Fitting an antibody to the B5 domain

The target is the B5 domain of the phenylalanine–tRNA ligase beta subunit from Neisseria meningitidis serogroup A. The site is largely helical, with acidic residues beside a hydrophobic patch.

Target sequence: PEVKQVGLRLGRLKTVLGVDIPSEQVETILQHLGLQPEKTAEGFRVTAPSFRFDIEIEADLIEEIGRVYGYENIPD

Starting antibody Fv: VH: QVQLVQSGAEVKKPGASVKVSCKAFGYTFTDYVIHWVRQAPGQGLEWVGWINPNSGDTNYAQKFQGRVTMTRDTSISTAYMELSRLRSDDTAVYYCARNARRGSPYGRFGYWGQGTMVTVSS VL: DIQMTQSPSSVSASVGDRVTIACRASQSFIILVNWYQQRPGKAPQLLIYANDFLQSGVPSRFSGSGSGTDFTLTINSLQPEDFATYYCQQQGQDPPTFGGGTKLEIK

A model of the two together, with the target as the first chain:
């Protein structure tokens, strides 16, 4: 089975989501999603396990991060 | 090439049911969620629900809960939407659309069927 | 549900013009917006996804921008084939919801 690696640029994440999520929090969110982030100069190289076939491009990562971050920050 | 082909137009009386089909070509049917979206004449788009063809799981818009049933037949790569207790304001074009993300109901509607006109009139 | 308010409801423009269409979300969640083009009598087609990503095969004169609650679709140098109705759709919260549409007409 092939291991998928998808790049995540923190600058693009900020532009798309409109929030500046600290890189450590992004890393934690990615790990919580069952992904393996590895730091790069521009953000992360993210390894997805084979069962996460819904993760194929950077936009997929941004969508998942936004969903988790949004849930964590919804006021009661 | 990905293609969704829907059944033909239907004319129904109020109180009847309609079942619209959506046959998938050009990809592995069970890999992608199918959404249903309708459009009343001269109006905008309204999401009806989705079905995961792999599991058979469904999720329906609250407005349609209790009146809509989504099913599929994986042997012929076909999804179905049945709407019961029809009323005149159900008159619309009904589209099936494939989710762009493999295995996920979230995201964007990358491929659309041609639409099926359902007319409900007395 | 998140309501998406699209403006204007219609716009008249000439070939070569620049047009901007707006879409506003009812809540300030983290949301992502997709944009669709619908020509008369045809199914919608995806143009822009996740706010500013261009769908494969879509001309570069189309662009998306925005975040938070305010999102825009911009069409630079309108072509005859661009006269259609445009819809935004949010994907940040279930259920997915669409804006009311913007009809782009030839002036």
């Amino acid at each position: 089975p092939e291991v998928k690696q998808v790049g995540l640029r923190l600058g693009r994440l900020k532009t798309v989501l409109g929030v500046d999520i600290p890189s450590e929090q992004v890393e934690t969110i990615l790990q919580h999603l069952g992904l393996q982030p590895e730091k790069t100069a521009e953000g992360f190289r993210v390894t997805a396990p084979s069962f996460r076939f819904d993760i194929e491009i950077e936009a997929d990562l941004i969508e998942e991060i936004g969903r988790v971050y949004g849930y964590e920050n919804i006021p009661d | 090439q990905v293609q969704l082909v829907q059944s033909g137009a239907e004319v129904k009386k109020p109180g009847a049911s309609v079942k619209v089909s959506c046959k998938a070509f050009g990809y592995t049917f069970t890999d992608y969620v199918i959404h249903w979206v309708r459009q009343a004449p001269g109006q905008g788009l309204e999401w009806v629900g989705w079905i995961n063809p792999n599991s058979g799981d469904t999720n329906y818009a609250q407005k349609f809960q209790g009146r809509v049933t989504m099913t599929r037949d994986t042997s012929i790569s076909t999804a179905y939407m049945e709407l019961s207790r029809l009323r005149s304001d159900d008159t619309a074009v009904y589209y099936c659309a494939r989710n762009a993300r493999r295995g996920s109901p979230y995201g964007r509607f990358g491929y659309w069927g041609q639409g099926t006109m359902v007319t409900v009139s007395s | 549900d998140i309501q998406m308010t699209q403006s204007p409801s219609s716009v008249s423009a000439s070939v070569g013009d620049r047009v901007t269409i707006a879409c506003r979300a009812s809540q300030s969640f983290i949301i992502l917006v997709n944009w669709y083009q619908q020509r008369p009598g045809k199914a919608p087609q995806l143009l822009i996804y996740a706010n500013d990503f261009l769908q494969s095969g879509v001309p570069s004169r189309f662009s998306g921008s925005g975040s938070g609650t305010d999102f825009t679709l911009t069409i630079n140098s309108l072509q005859p084939e661009d006269f259609a109705t445009y819809y935004c759709q949010q994907q940040g919260q279930d259920p997915p919801t669409f804006g009311g549409g913007t009809k782009l007409e030839i002036k």

Binder residues are marked HC (heavy chain) or LC (light chain), and numbering is sequential along each chain. All structures and effects on binding are computed rather than measured. Each variant builds on the incumbent, the best design so far, and only improvements are carried forward.

Problem: How do HC Asp31Asn and LC Leu32Phe affect recognition of the target?

Solution: Predicted recognition improves, making this the incumbent. LC Leu32 rests only against target Glu63, whereas the larger phenylalanine also reaches hydrophobic Val16, Leu17 and Ile62. HC position 31 has no lasting contact either way, so the ring is the likelier cause, though neither swap is tested alone.

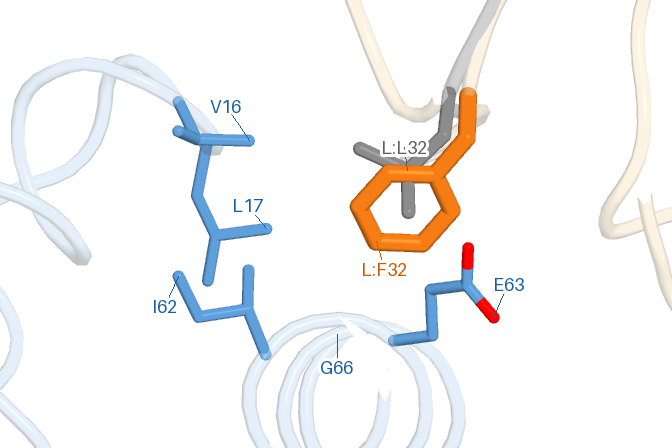
LC Leu32Phe near target Val16, Leu17 and Ile62, with the old side chain gray, the new orange and the target blue. Dashes in these pictures mark polar contacts in a single prediction; the description keeps to bonds found in a majority of the models.

Problem: What's the binding outcome of HC Arg102Asn with LC Asp52Tyr?

Solution: A large predicted reduction. HC position 102 still touches target Phe53, but LC position 52 trades its salt bridge to target Arg12 for contact with Val16. Losing that charge pair probably hurts.

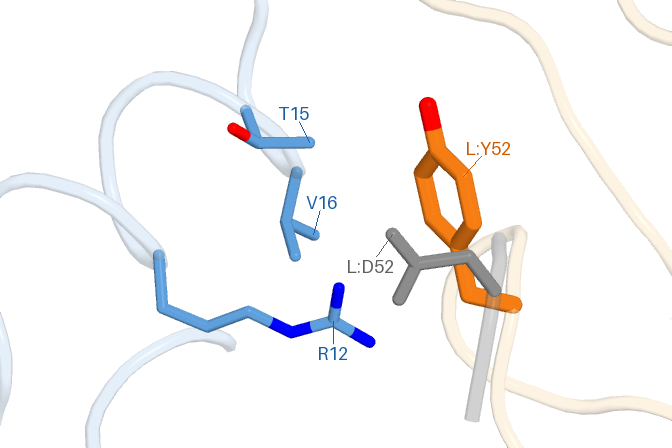
LC Asp52Tyr near target Arg12 and Val16.

Problem: Do HC Asn99Asp and Tyr106Pro, with LC Phe32Leu and Gln91Phe, improve binding?

Solution: No, predicted binding is far worse. LC Leu32 withdraws from the hydrophobic patch, LC Phe91 cannot replace glutamine's hydrogen bond to target Glu63, and HC Pro106 loses target Arg67. HC Asp99 makes no stable contact.

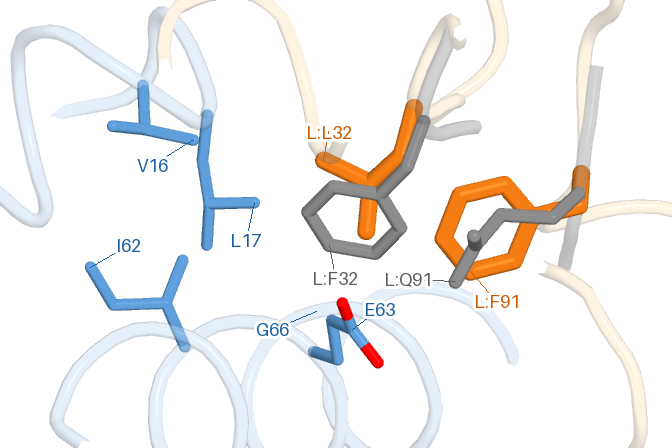
LC Phe32Leu and Gln91Phe near target Val16, Ile62 and Glu63.

Problem: Would you keep or drop a variant with HC Arg101Ser and LC Ile30Thr, Asp52Lys and Gln91Arg?

Solution: Drop it; predicted binding suffers greatly. No reliable bound structure emerges, so explanations are tentative. Serine cannot reproduce HC Arg101's salt bridges to target Asp54, Asp60, Glu63 and Glu64, and LC Lys52 may repel target Arg12.

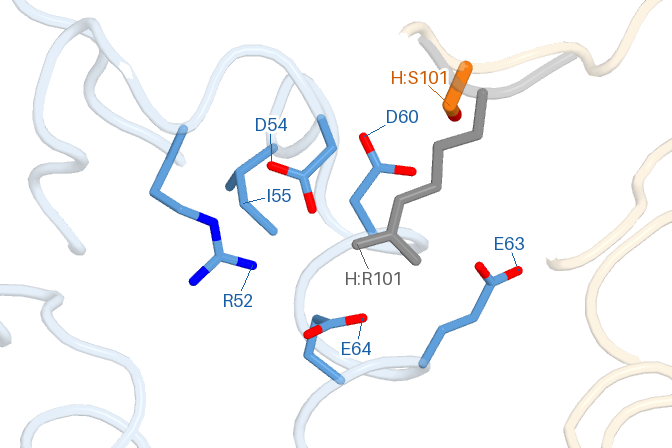
HC Arg101Ser, overlaid on the incumbent's pose, near target Asp54, Asp60, Glu63 and Glu64.

Problem: Would HC Arg101Asn with LC Phe32Thr, Asp52Tyr and Gln91His bind differently from the incumbent?

Solution: Yes, it is expected to bind far more weakly. Its placement is uncertain, but the swaps remove salt-bridging charges from both chains along with a well-packed ring, any of which could matter.

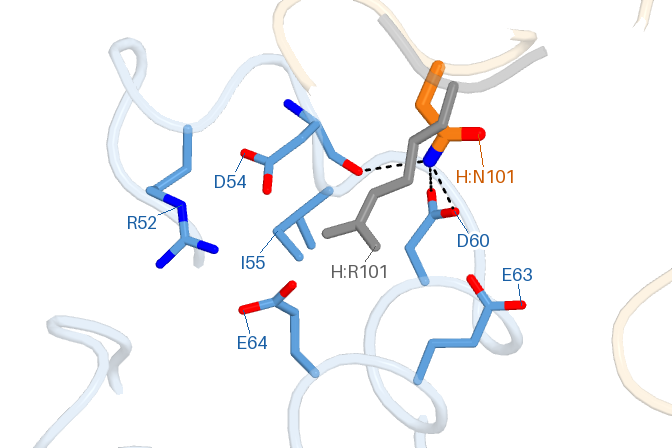
HC Arg101Asn near target Asp54, Asp60, Glu63 and Glu64.

Problem: What's the binding verdict on LC Phe29Leu and Phe53Leu?

Solution: Unfavorable: much weaker predicted binding. LC Phe53 lies against target Arg12, Ala59 and Ile62, while leucine only grazes Arg12 and Ala59. LC Leu29 keeps target Ile74 but loses Gly70. Hydrophobicity alone seems insufficient without a ring's breadth.

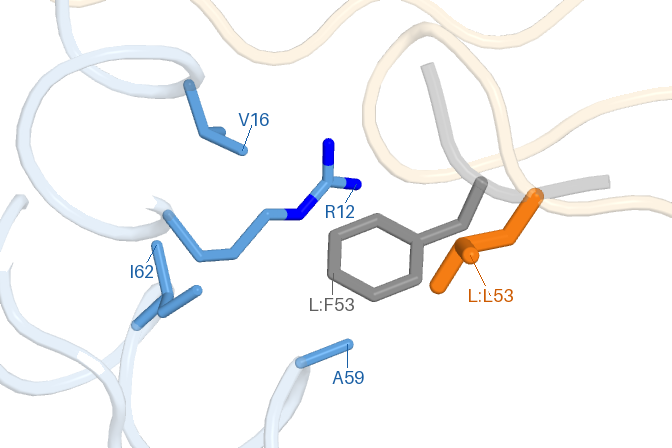
LC Phe53Leu near target Arg12, Ala59 and Ile62.

Problem: What do HC Arg101Lys and Gly103Phe do to recognition?

Solution: Predicted recognition looks essentially the same, so the incumbent stays. Lysine keeps the bridges to target Asp60 and Glu63 but loses Asp54 and Glu64. HC Phe103 packs against target Phe53 and HC Arg102 gains a bridge to target Glu56, perhaps compensating.

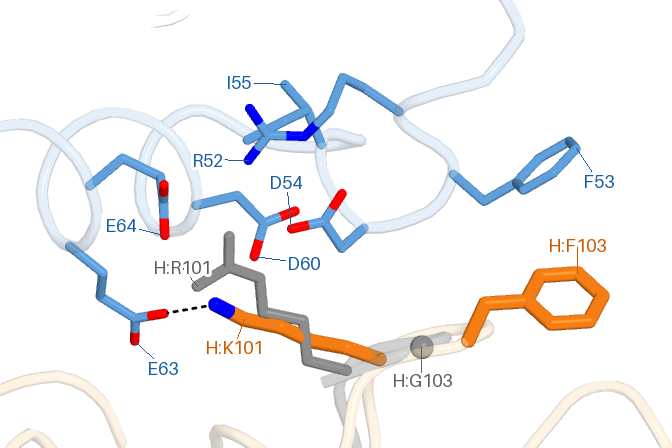
HC Arg101Lys and Gly103Phe near target Phe53, Asp60 and Glu63.

Problem: What's the outcome of HC Arg101Asp, Arg102His and Tyr106Arg with LC Phe53Leu?

Solution: A large reduction in computed binding. The binder shifts, and HC Arg106 takes over the acidic cluster. However, HC Asp101 sits near like-charged target Asp60 and LC Leu53 loses steady contact, which may outweigh the new bridges.

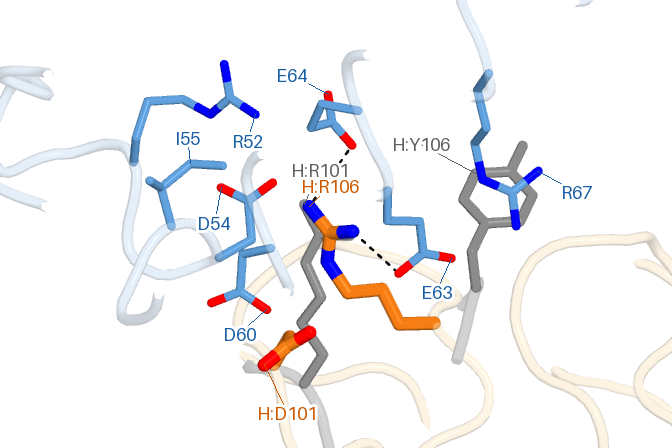
HC Arg101Asp and Tyr106Arg near target Asp54, Asp60, Glu63 and Glu64.

Problem: Do HC Tyr106Asp and LC Phe53Ile make the antibody bind better?

Solution: No, modelled binding is much worse, with no dependable structure. Aspartate replaces a ring touching target Arg67 and may be repelled by nearby acids. Isoleucine probably covers less of the target than LC Phe53.

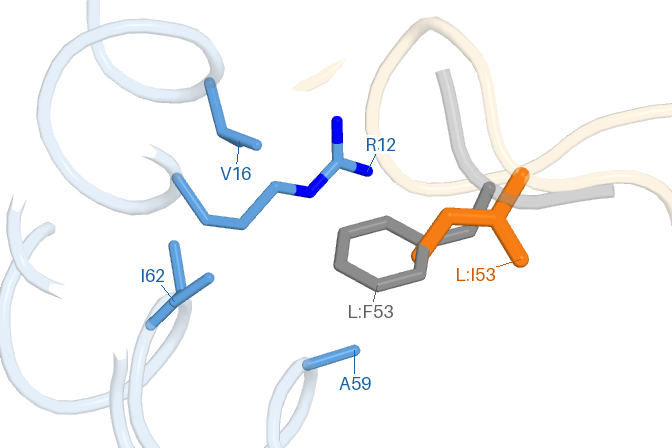
LC Phe53Ile near target Arg12, Ala59 and Ile62.

Problem: Would you keep HC Arg102Val and Tyr106Glu with LC Tyr49Phe and Asn51Trp?

Solution: Drop them; predicted binding falls sharply. The pose is unresolved. Bulky tryptophan may disrupt the spot where LC Asn51 hydrogen-bonds to target Val16's backbone, while HC Glu106 adds negative charge near an acidic surface.

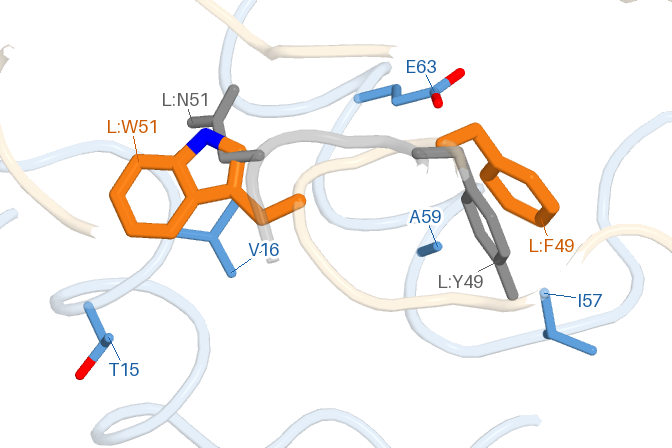
LC Tyr49Phe and Asn51Trp near target Val16, Ile57 and Ala59.

Problem: Would HC Gly110Ala with LC Phe32Leu bind any differently?

Solution: Yes, more weakly in the prediction. HC position 110 stays off the target, while LC Leu32 loses target Val16, Leu17 and Ile62. This again suggests that the ring matters.

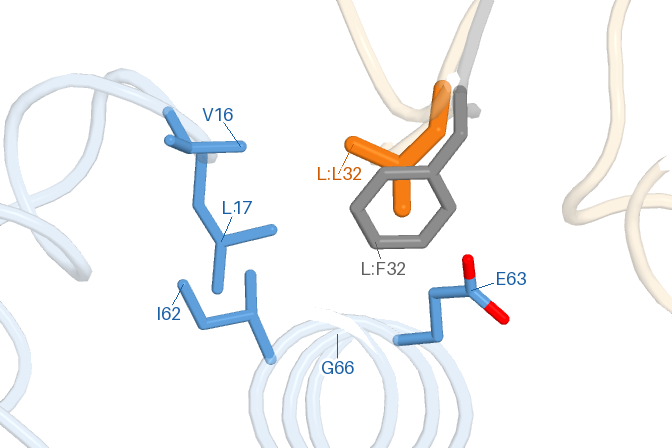
LC Phe32Leu near target Val16, Leu17 and Ile62.

Problem: What's the verdict on HC Asn99Asp and Arg102Gly?

Solution: Favorable: stronger predicted binding, and a new incumbent. HC Asp99 has no lasting contact, and glycine only brushes target Phe53 and Asp54. Yet HC Asn31 now packs against target Phe53, as the arginine did, and HC Tyr106 hydrogen-bonds to target Asp54. Glycine's flexibility may let its neighbours settle closer.

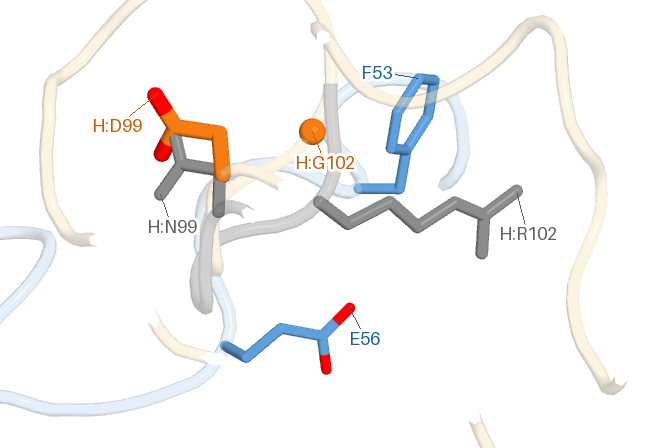
HC Arg102Gly and Asn99Asp with target Phe53 and Glu56.

Problem: How does recognition respond to HC Gly102Asn and Tyr106Arg with LC Ile30Val and Ala50Arg?

Solution: Predicted recognition suffers badly, and no trustworthy pose shows why. LC Ala50 lightly touches target Val16, Ala59 and Glu63, so arginine may be too large there. The tyrosine bonding to target Asp54 also goes.

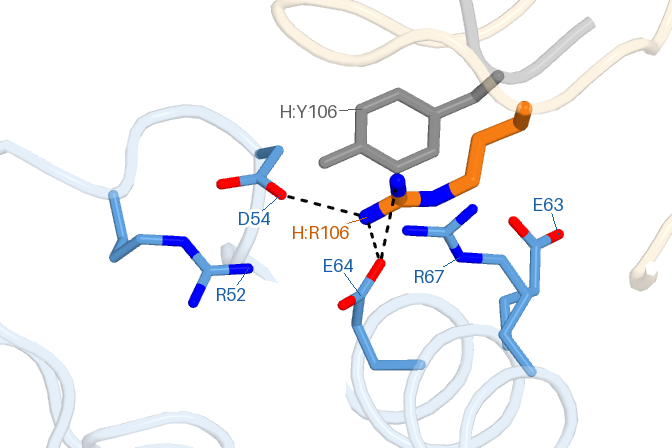
HC Tyr106Arg near target Asp54, Glu64 and Arg67.

Problem: What's the outcome of HC Ser104Val and Tyr106Ser with LC Gly92Ser and Asp94Glu?

Solution: A predicted improvement, so this becomes the incumbent. HC Ser106 gives up target Asp54, but HC Val104 and Arg101 now pack against that residue, and HC Gly102 forms a backbone-to-backbone hydrogen bond with it. Neither LC swap makes steady contact, so a closer HC loop is the likelier explanation.

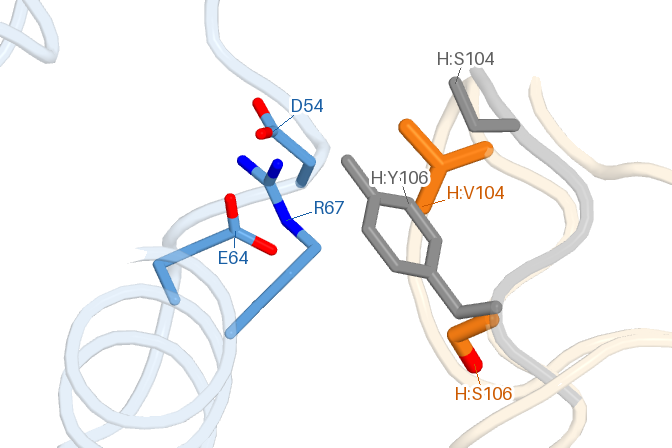
HC Tyr106Ser and Ser104Val with target Asp54, Glu64 and Arg67.

Problem: Do LC Phe29Asp and Phe53Asn improve binding?

Solution: No, computed binding is far weaker, with no convincing pose. Small polar groups probably cannot replace LC Phe29's packing against target Gly70 and Asn73, or LC Phe53's against target Arg12, Ala59 and Ile62.

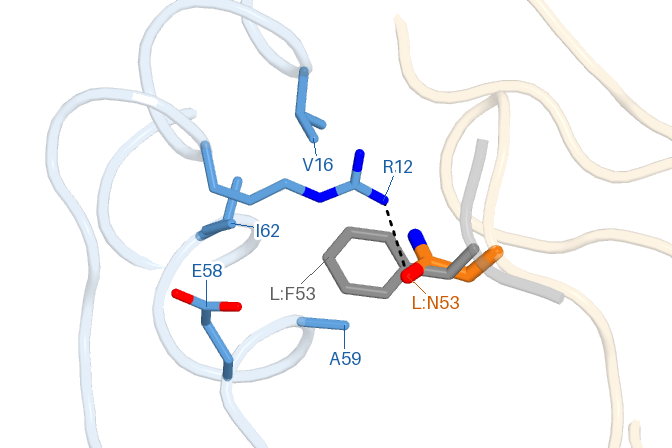
LC Phe53Asn near target Arg12, Ala59 and Ile62.

The best design carries HC Asp31Asn, Asn99Asp, Arg102Gly, Ser104Val and Tyr106Ser, with LC Leu32Phe, Gly92Ser and Asp94Glu. It is predicted to bind far better than the start, through a confidently modelled interface.

Final sequence: VH: QVQLVQSGAEVKKPGASVKVSCKAFGYTFTNYVIHWVRQAPGQGLEWVGWINPNSGDTNYAQKFQGRVTMTRDTSISTAYMELSRLRSDDTAVYYCARDARGGVPSGRFGYWGQGTMVTVSS VL: DIQMTQSPSSVSASVGDRVTIACRASQSFIIFVNWYQQRPGKAPQLLIYANDFLQSGVPSRFSGSGSGTDFTLTINSLQPEDFATYYCQQQSQEPPTFGGGTKLEIK

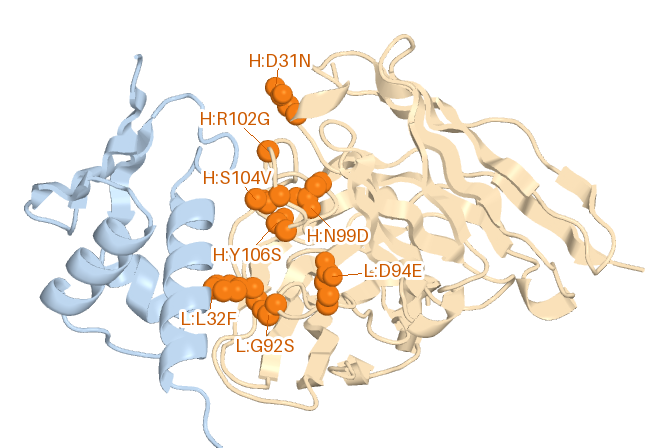
The final complex, with the target pale blue, the binder pale orange and changed side chains as orange spheres.

The predictions favor positive charge at HC Arg101 and Arg108 facing the target's acids, and negative charge at LC Asp52 facing target Arg12. They favor rings at LC Phe32 and Phe53 over the hydrophobic patch, flanked by LC Phe29, Ile30 and Tyr49, with hydrogen bonds from LC Asn51 and Gln91. Compact HC Gly102 and Val104 appear to suit the target loop around Asp54. Although every variant combines swaps, the predictions argue against removing or reversing the charges at HC 101 and LC 52, shrinking the LC rings, crowding LC 50 and 51, or placing acids at HC 106.